Changes to a minibinder against a Latilactobacillus HTH merR-type domain-containing protein

The target is an HTH merR-type domain-containing protein from Latilactobacillus.

Target sequence: MDRLIFGISELCKMAGVTPRQLRYWEQKGYIKARASEGNKAREYDANAMIKAVLIKHFLDEGYTLNVAVQKIQRYMANMKIIRSIIREHFVGIEEIDGELAVNLGYFDEAKRQILYVIVKDGRSSFKLVDASIGNN

Starting binder: DDILRELSNYLIKIFEEYGPQHKDKKVYYVATAYGLILAQDIIDKAPKMSDEQRKKLIEFLKVIMEEFAKQLKEFLKKVKEEKAKQ

The two are predicted to dock like this:
Amino acid sequence: MDRLIFGISELCKMAGVTPRQLRYWEQKGYIKARASEGNKAREYDANAMIKAVLIKHFLDEGYTLNVAVQKIQRYMANMKIIRSIIREHFVGIEEIDGELAVNLGYFDEAKRQILYVIVKDGRSSFKLVDASIGNN
Amino acid sequence: DDILRELSNYLIKIFEEYGPQHKDKKVYYVATAYGLILAQDIIDKAPKMSDEQRKKLIEFLKVIMEEFAKQLKEFLKKVKEEKAKQ
């Protein structure tokens, strides 16, 4: 649980940045601390960590801060699309033939087949299973 | 909770395994962070799982984190090539 939330020191160490750099990026609106109550120490979530690591990477490669942020926004927008696809379609975790099966819901509007991702030996594959087989 | 804790420990293990000697360690930090975010999305949708289902989900998430790392490497390489072409 605590590993999704980072203090200033932990985040700076992971990203290879100083607290002053992190505060400057916050001031510019590129990094956001989590909302905190009262005088609690600043905390950052996984998204803040991702941004800090990638900003530092692009600055080390010679990009300006503004350009680094633009490239990170493109990358994170693509990842947001992947996350939204999973959130929209994910139904649950099941088992088929002794293997983990991720249920992604109906494949078509006719609700004839369910799309699964089968995870076996560190690999995954798609499988379509008739939804009505075995139902009364 | 238990799944998030196990994945967080996996992140720490990746940091220790790749950190001192692997220049791609930051790629794996990002990939594992997205794995943790995805795990939270999945737990929110399917809050009850057996111990066996949780173990299999962790295996799935590790496969996905490796793929995220590969995709991030390719993205960084593409950006660097674009700069070299001007």
């Amino acid at each position: 649980m605590d590993r999704l939330i980072f203090g200033i020191s932990e985040l700076c160490k992971m990203a290879g940045v100083t607290p002053r750099q992190l505060r400057y990026w916050e001031q510019k609106g590129y990094i956001k601390a989590r909302a905190s109550e009262g005088n609690k120490a600043r905390e950052y979530d996984a998204n803040a960590m991702i941004k800090a690591v990638l900003i530092k990477h692009f600055l080390d490669e010679g990009y300006t801060l503004n350009v680094a942020v633009q490239k990170i926004q493109r990358y994170m927008a693509n990842m947001k699309i992947i996350r939204s696809i999973i959130r929209e379609h994910f139904v649950g975790i099941e088992e088929i033939d002794g293997e983990l099966a991720v249920n992604l819901g109906y494949f078509d509007e006719a609700k004839r087949q369910i799309l699964y991702v089968i995870v076996k030996d560190g690999r995954s594959s798609f499988k379509l299973v008739d939804a009505s087989i075995g139902n009364n | 909770d238990d799944i998030l804790r196990e994945l967080s420990n996996y992140l720490i293990k990746i940091f220790e395994e790749y950190g001192p000697q692997h220049k791609d360690k930051k790629v794996y930090y990002v990939a594992t962070a997205y794995g943790l975010i995805l795990a939270q999305d999945i737990i929110d949708k399917a809050p009850k799982m057996s111990d066996e289902q949780r173990k299999k989900l962790i295996e799935f998430l590790k496969v996905i984190m490796e793929e995220f790392a590969k995709q991030l490497k390719e993205f960084l390489k593409k950006v660097k090539e674009e700069k070299a072409k001007q």

All structures and outcomes here are predicted rather than measured, and real binding may differ.

1. The first round changes L to P at position 38 in helix 2, with F to L at 60 and V to I at 63 in helix 3. The old residues touch target I86, V119 and G122, respectively. Our model suggests that the trio greatly hinders recognition, so the starting binder remains the baseline. P38 only grazes target I86, L60 moves to target V102, and I63 skims target V119. Proline probably distorts helix 2, whose Y29, V30 and A33 also lose contacts, though its effect is not isolated.

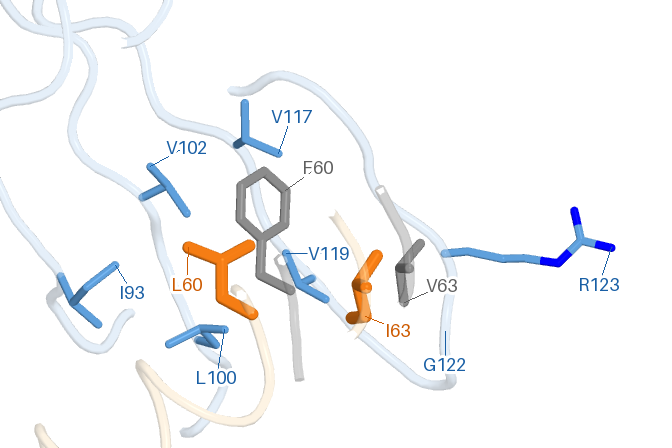
F to L at 60 and V to I at 63 near target V102, V119 and G122, with old side chains gray, new ones orange and target residues blue. In every panel, a dashed line is a polar contact in that particular model; only those that persist from model to model count as bonds in the text.

2. K to I at position 83 replaces a helix 3 lysine that lies against target Y63 and hydrogen-bonds to the backbone of target E61. Relative to the baseline, the predicted interaction is weaker, and the change is dropped. Isoleucine still touches target Y63, but its side chain cannot donate the hydrogen bond, a likely cause. Binder V79 also loses its backbone bond to target Y63.

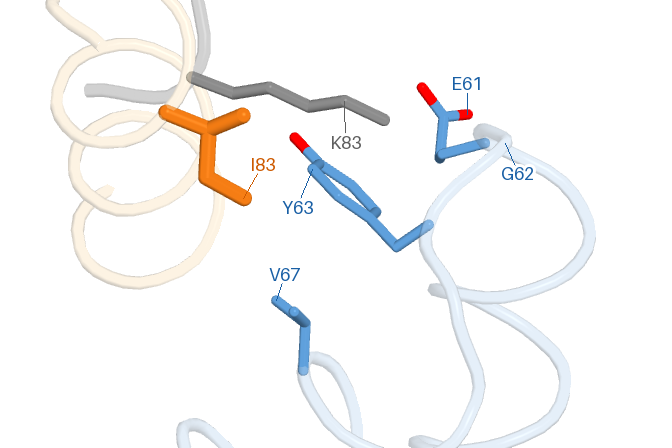
K to I at 83 beside target E61, G62 and Y63.

3. Q to D at position 53 alters a helix 3 residue that contacts target I93 and hydrogen-bonds to its backbone. Note: with aspartate in place, the binder is expected to bind worse, so glutamine stays. D53 hardly reaches target I93, probably because it is shorter and lacks the amide donor.

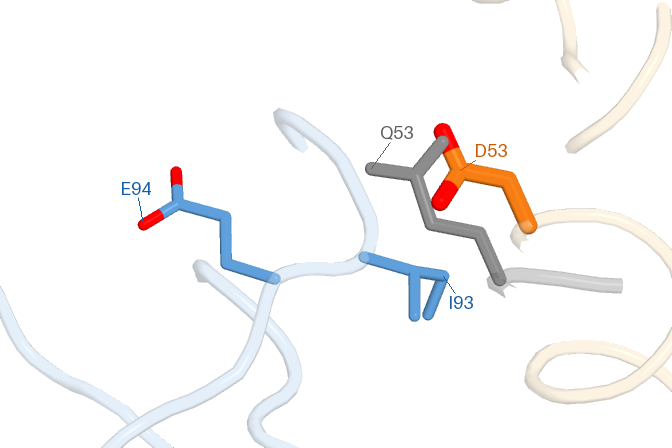
Q to D at 53 beside target I93 and E94.

4. Helix 3 takes F to M at position 68, F to L at 75 and L to K at 76. The originals cover target M79, Y75 and the H57/F58 pair, respectively. If we introduce these, we predict much looser binding, and none is kept. No reliable pose emerges, so the new contacts are unknown. Losing aromatic rings while adding charge plausibly spoils this hydrophobic face.

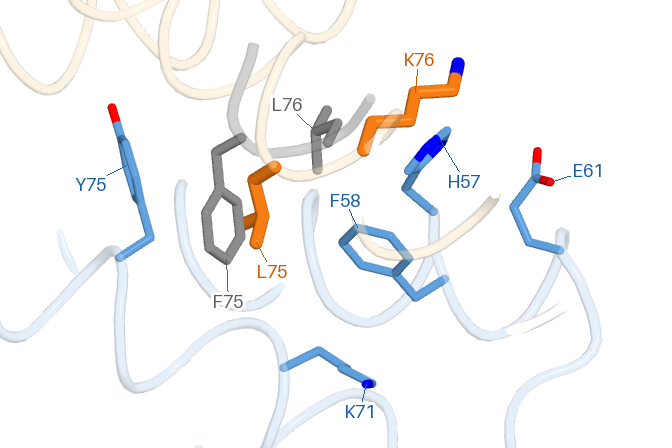
F to L at 75 and L to K at 76, with target H57, F58 and Y75.

5. L to N at position 76 is made alone, removing the leucine against target H57 and F58. Our model suggests that this severely hinders recognition, and the baseline stands. The binder cannot be placed with confidence. A small polar amide is probably a poor substitute for leucine against these rings.

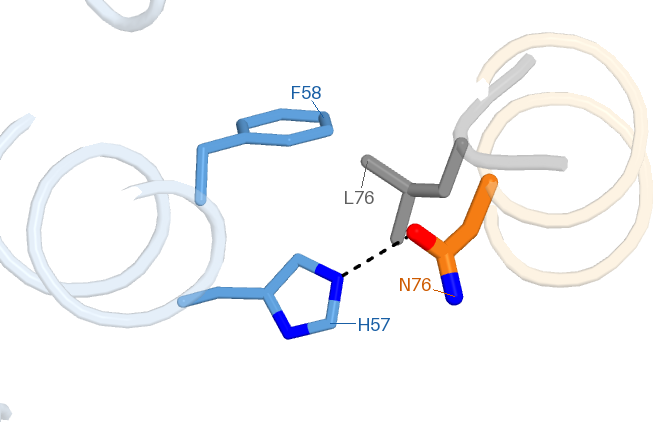
L to N at 76, with target H57 and F58.

6. This round combines Y to I at position 34 in helix 2 with L to M at 72 and F to W at 75 in helix 3. All three originals touch target Y75; Y34 also meets target I50 and M79, and L72 meets target L54. Relative to the baseline, the modelled interaction is much weaker, and the set is discarded. Each replacement keeps those partners and W75 adds target F58 and K71, so local contacts do not explain the result. Losses at binder Q53, K56 and V63 may mean that helix 3 sits less well.

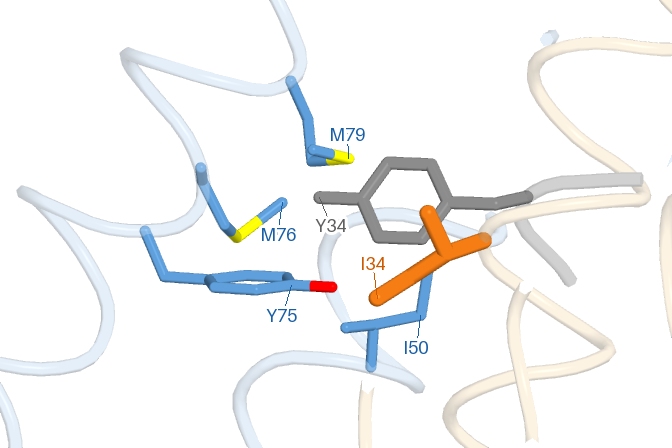
Y to I at 34 among target I50, Y75 and M79.

7. The changes are K to Y at position 26 in helix 2, L to D at 38 and F to Q at 60, whose old side chains rest on target V53, I86 and V119, respectively. If we introduce them, we expect far looser binding, so the baseline holds. The pose is too uncertain to read. Placing charged or polar groups at 38 and 60, opposite hydrophobic partners, is a plausible cost.

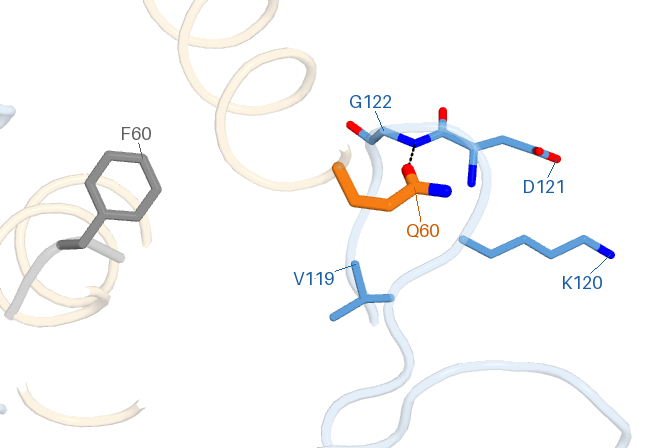
F to Q at 60 near target V119 and G122, with the old binder laid onto the new pose.

8. Y to Q at position 34 removes the ring lying against target I50, Y75 and M79. If we introduce it, we predict tighter binding, and this design becomes the baseline. Q34 retains target I50 and M79 and hydrogen-bonds to target R83, which binder L38 now also touches. Glutamine seems to suit a site where hydrophobic surface borders an arginine, offering both a carbon stem and a polar tip.

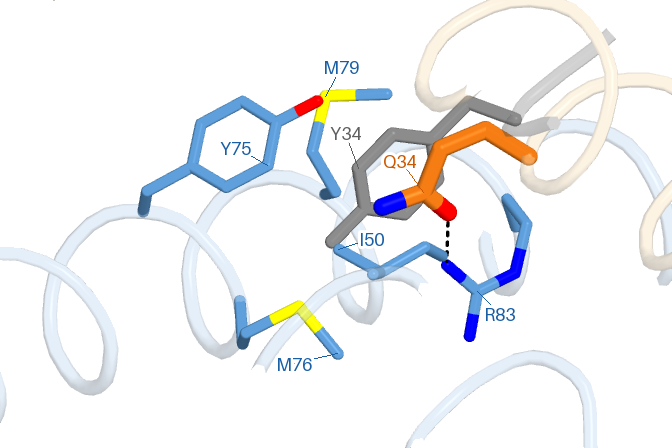
Y to Q at 34 among target I50, Y75, M79 and R83.

9. Helix 3 receives F to D at position 68, V to F at 79 and K to L at 80. F68 covers target M79, V79 sits among target F58, Y63 and K71, and K80 brushes target E61 and Y63. Our model suggests that the combination strongly hinders recognition, and it is set aside. F79 keeps valine's partners and L80 touches target E61, but D68 scarcely meets target M79. Trading hydrophobic cover for a carboxylate is a likely cost, though not isolated.

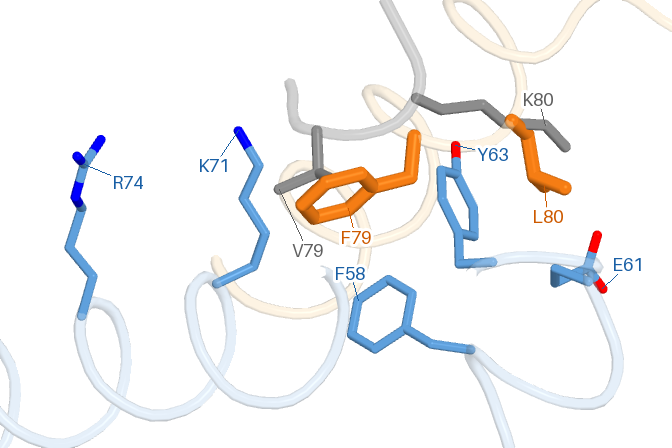
V to F at 79 and K to L at 80 near target F58, E61, Y63 and K71.

10. This round makes D to R at position 1, L to F at 38 and K to Q at 45. The terminal D1 grazes target D2, L38 touches target R83 and I86, and K45 in helix 2 hydrogen-bonds to the target backbone at R87 and E88. Relative to the baseline, the computed interaction is weaker, and nothing carries forward. R1 has no stable partner, F38 keeps leucine's partners, and Q45 touches target R87 without the backbone bonds. Their loss may contribute.

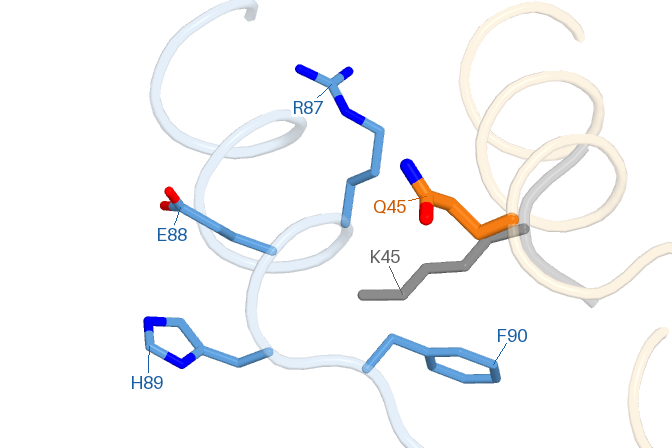
K to Q at 45 beside target R87, E88 and F90.

11. The changes are A to L at position 33 in helix 2, A to M at 46 in the following loop and K to L at 56 in helix 3. The alanines touch target I50 and F90, respectively; K56 meets target I93 and L100 and forms a salt bridge with target E95. Note: with these in place, predicted binding is better, and all three join the baseline. L33 adds target M49, M46 adds target G92, and L56 trades the salt bridge for contact with target E94. Fuller hydrophobic packing probably helps, but no single change can be credited.

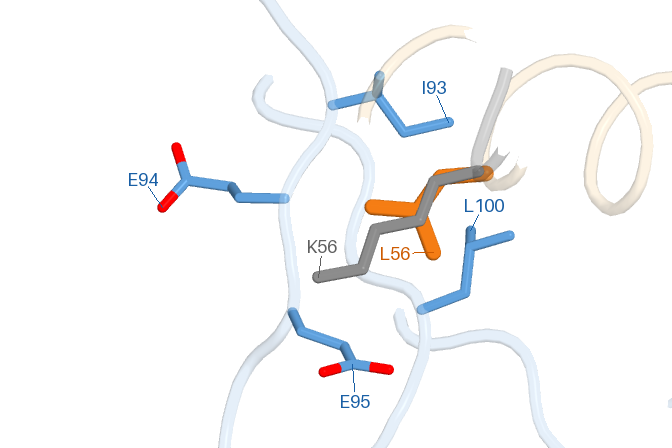
K to L at 56 among target I93, E94, E95 and L100.

12. V to E at position 30 in helix 2 accompanies L to N at 76 and K to V at 80. V30 nestles among target I50, V53, L54 and Y75, L76 meets target H57 and F58, and K80 pairs with target E61. If we introduce these, we expect looser binding, so they are dropped. E30 and N76 hydrogen-bond to target Y75 and H57 but lose target V53 and F58, while V80 has no lasting contact. The new bonds apparently do not repay the lost packing and salt bridge.

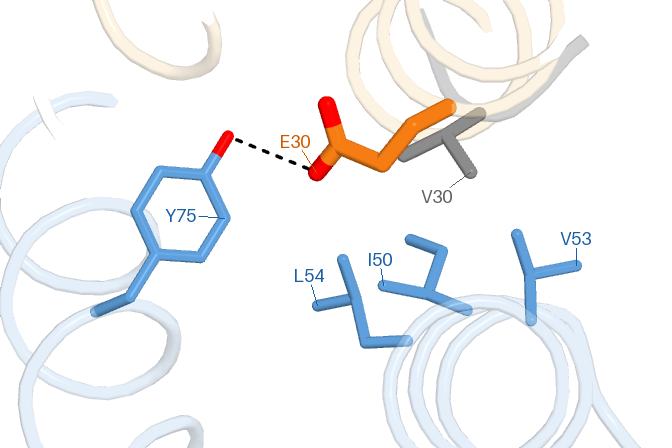
V to E at 30 among target I50, V53, L54 and Y75.

13. K to R at position 45 replaces the lysine now bonded to the target backbone at R87, E88 and F90. Our model suggests that recognition is about the same, and lysine stays. R45 keeps only the bond to target R87, so a positive donor reaching that backbone may be enough.

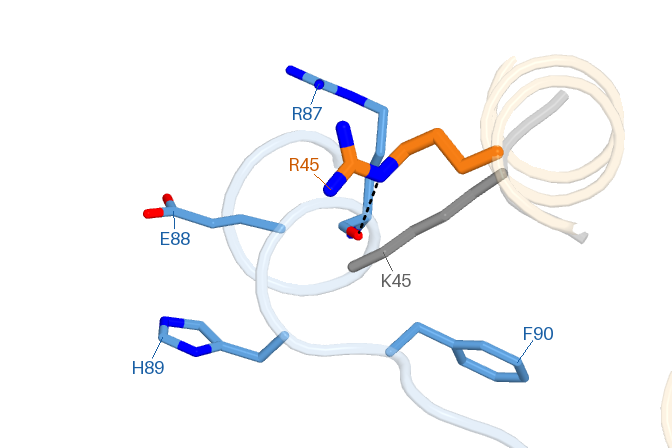
K to R at 45 beside target R87, E88 and F90.

14. Helix 3 takes L to A at position 56, L to F at 76 and V to A at 79. L56 touches target I93, E94 and L100; L76 touches target H57 and F58; V79 touches target F58, Y63 and K71. Relative to the baseline, which is retained, the predicted interaction is neither clearly stronger nor weaker. A56 loses target E94, and A79 loses packing against target Y63 but keeps its backbone bond. F76 adds target L54, perhaps offsetting the smaller side chains.

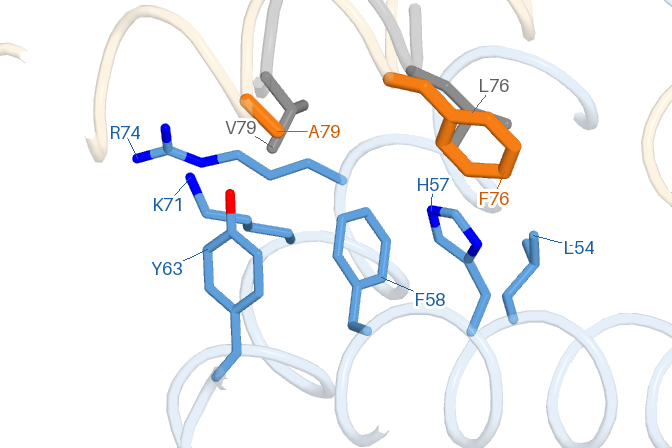
V to A at 79 and L to F at 76 near target L54, H57, F58 and Y63.

15. I to T at position 37 alters a helix 2 residue touching target A46 and R83. Note: with threonine in place, modelled binding is about the same, and the change is not adopted. T37 keeps target R83 and loses target A46, suggesting that the latter contact contributes little.

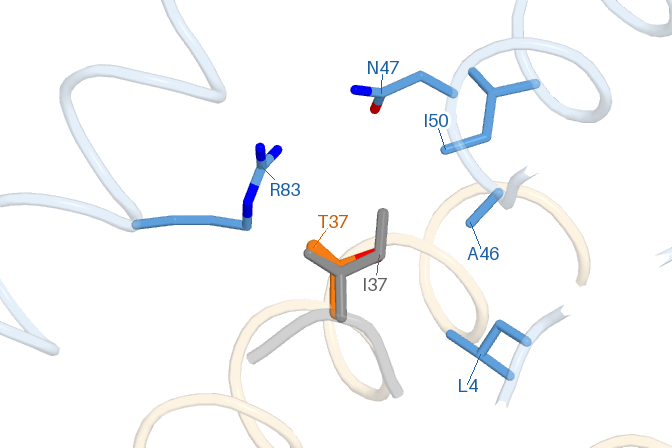
I to T at 37 near target A46 and R83.

16. S to L at position 8 replaces a helix 1 serine that just brushes target L4. If we introduce it, we predict steady binding, and serine remains. L8 finds no consistent partner, probably because it lies at the margin of the interface.

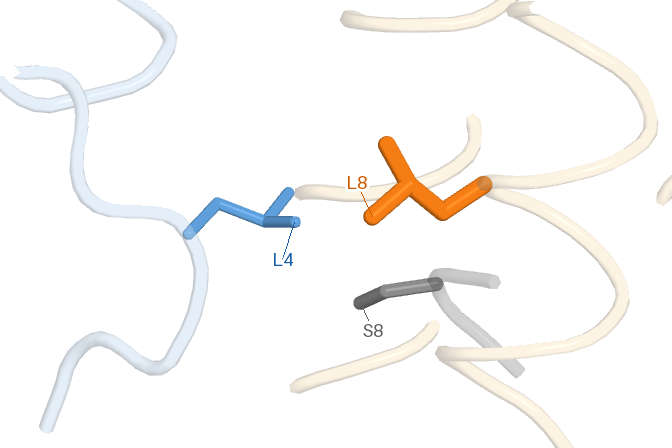
S to L at 8 near target L4.

17. This round makes I to V at position 37, L to M at 72 and F to Q at 75. I37 meets target A46 and R83, L72 meets target L54 and Y75, and F75 meets target F58, K71 and Y75. Our model suggests that the set greatly hinders recognition, and it is discarded. V37 retains only target R83, and M72 and Q75 only target Y75. Since losing target A46 is tolerated in round 15, thinner packing along helix 3 is the likelier cause.

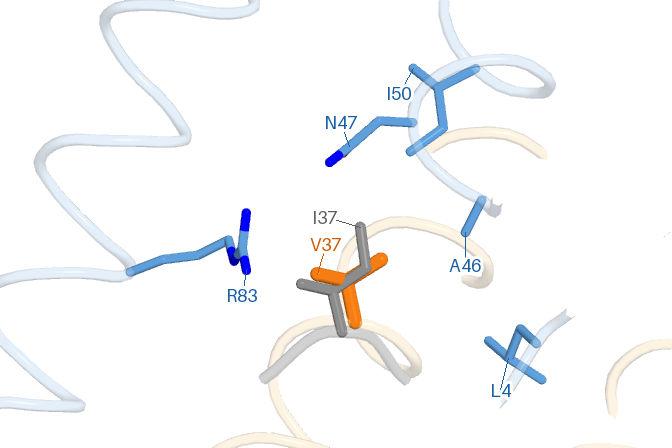
I to V at 37 near target A46, I50 and R83.

18. The changes are L to D at position 38, L to I at 56 and V to W at 79. L38 contacts target R83 and I86; L56 contacts target I93, E94 and L100; V79 contacts target F58, Y63 and K71. Relative to the baseline, the computed interaction is far weaker, so none is kept. D38 loses target I86, I56 loses target E94, and W79 holds target Y63 only by the backbone bond. Aspartate at 38, shared with round 7, is a suspect, although tryptophan's bulk may also matter.

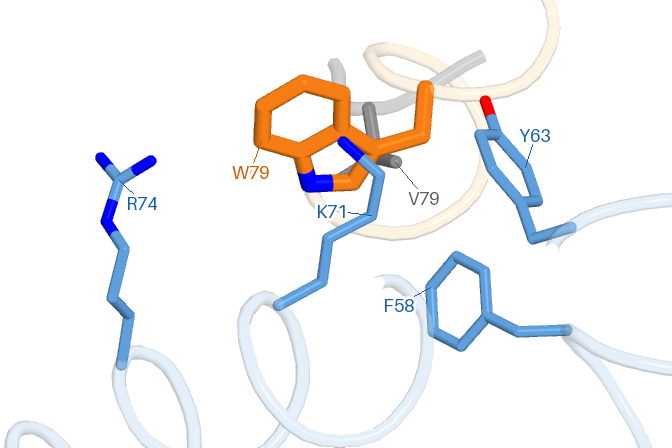
V to W at 79 among target F58, Y63 and K71.

19. I to D at position 37 comes with F to E at 68 and V to M at 79. I37 touches target A46 and R83, F68 covers target M79, and V79 meets target F58, Y63 and K71. Note: with these in place, the binder is predicted to bind worse, and the baseline stands. D37 and E68 form salt bridges with target R87 and R83, respectively, and M79 keeps valine's partners. However, the pose shifts and binder Y29 and V30 lose packing, which may outweigh the new charge pairs.

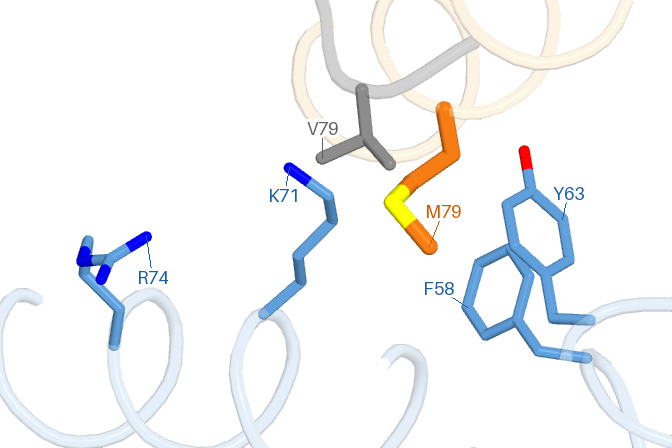
V to M at 79 among target F58, Y63 and K71.

The best design comes from round 11 and is predicted to bind far better than the start. It carries A to L at position 33, Y to Q at 34, A to M at 46 and K to L at 56.

Final binder: DDILRELSNYLIKIFEEYGPQHKDKKVYYVATLQGLILAQDIIDKMPKMSDEQRKLLIEFLKVIMEEFAKQLKEFLKKVKEEKAKQ

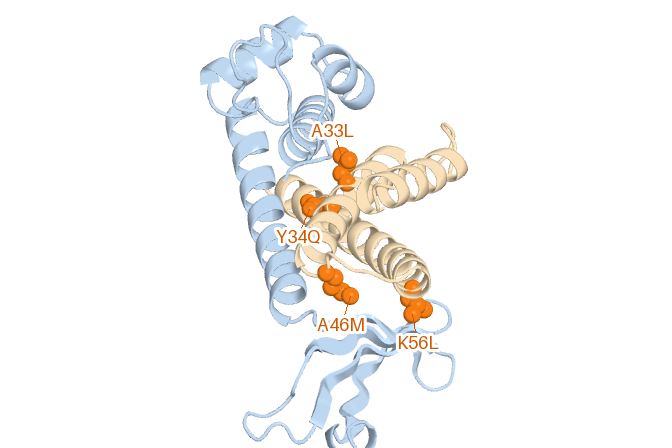
The whole final complex, with the target pale blue, the binder pale orange and side chains that differ from the start as orange spheres.

The predictions favor a broad hydrophobic face edged with hydrogen bonds. On helix 2, that means Y29, V30 and L33 over the target patch of M49, I50, V53 and L54, glutamine at 34 reaching target R83, and leucine at 38 against target I86. Nonpolar residues at 46 and 56, favored jointly with L33, cover the target around F90, I93 and L100. Further along helix 3, the preferred designs keep large hydrophobic side chains at 68, 72, 75 and 76 against target M79, L54, Y75 and F58, with the clearest evidence at 76. Donors to the target backbone are also favored: lysine or arginine at 45, lysine at 83 and, at least in the starting binder, glutamine at 53. Positions 8 and 37 show some tolerance.

The predictions argue against asparagine at 76 and, from combined changes only, against proline at 38 and acidic residues at 30, 38 or 68. They do not favor new salt bridges or hydrogen bonds that cost the binder its hold on these hydrophobic patches.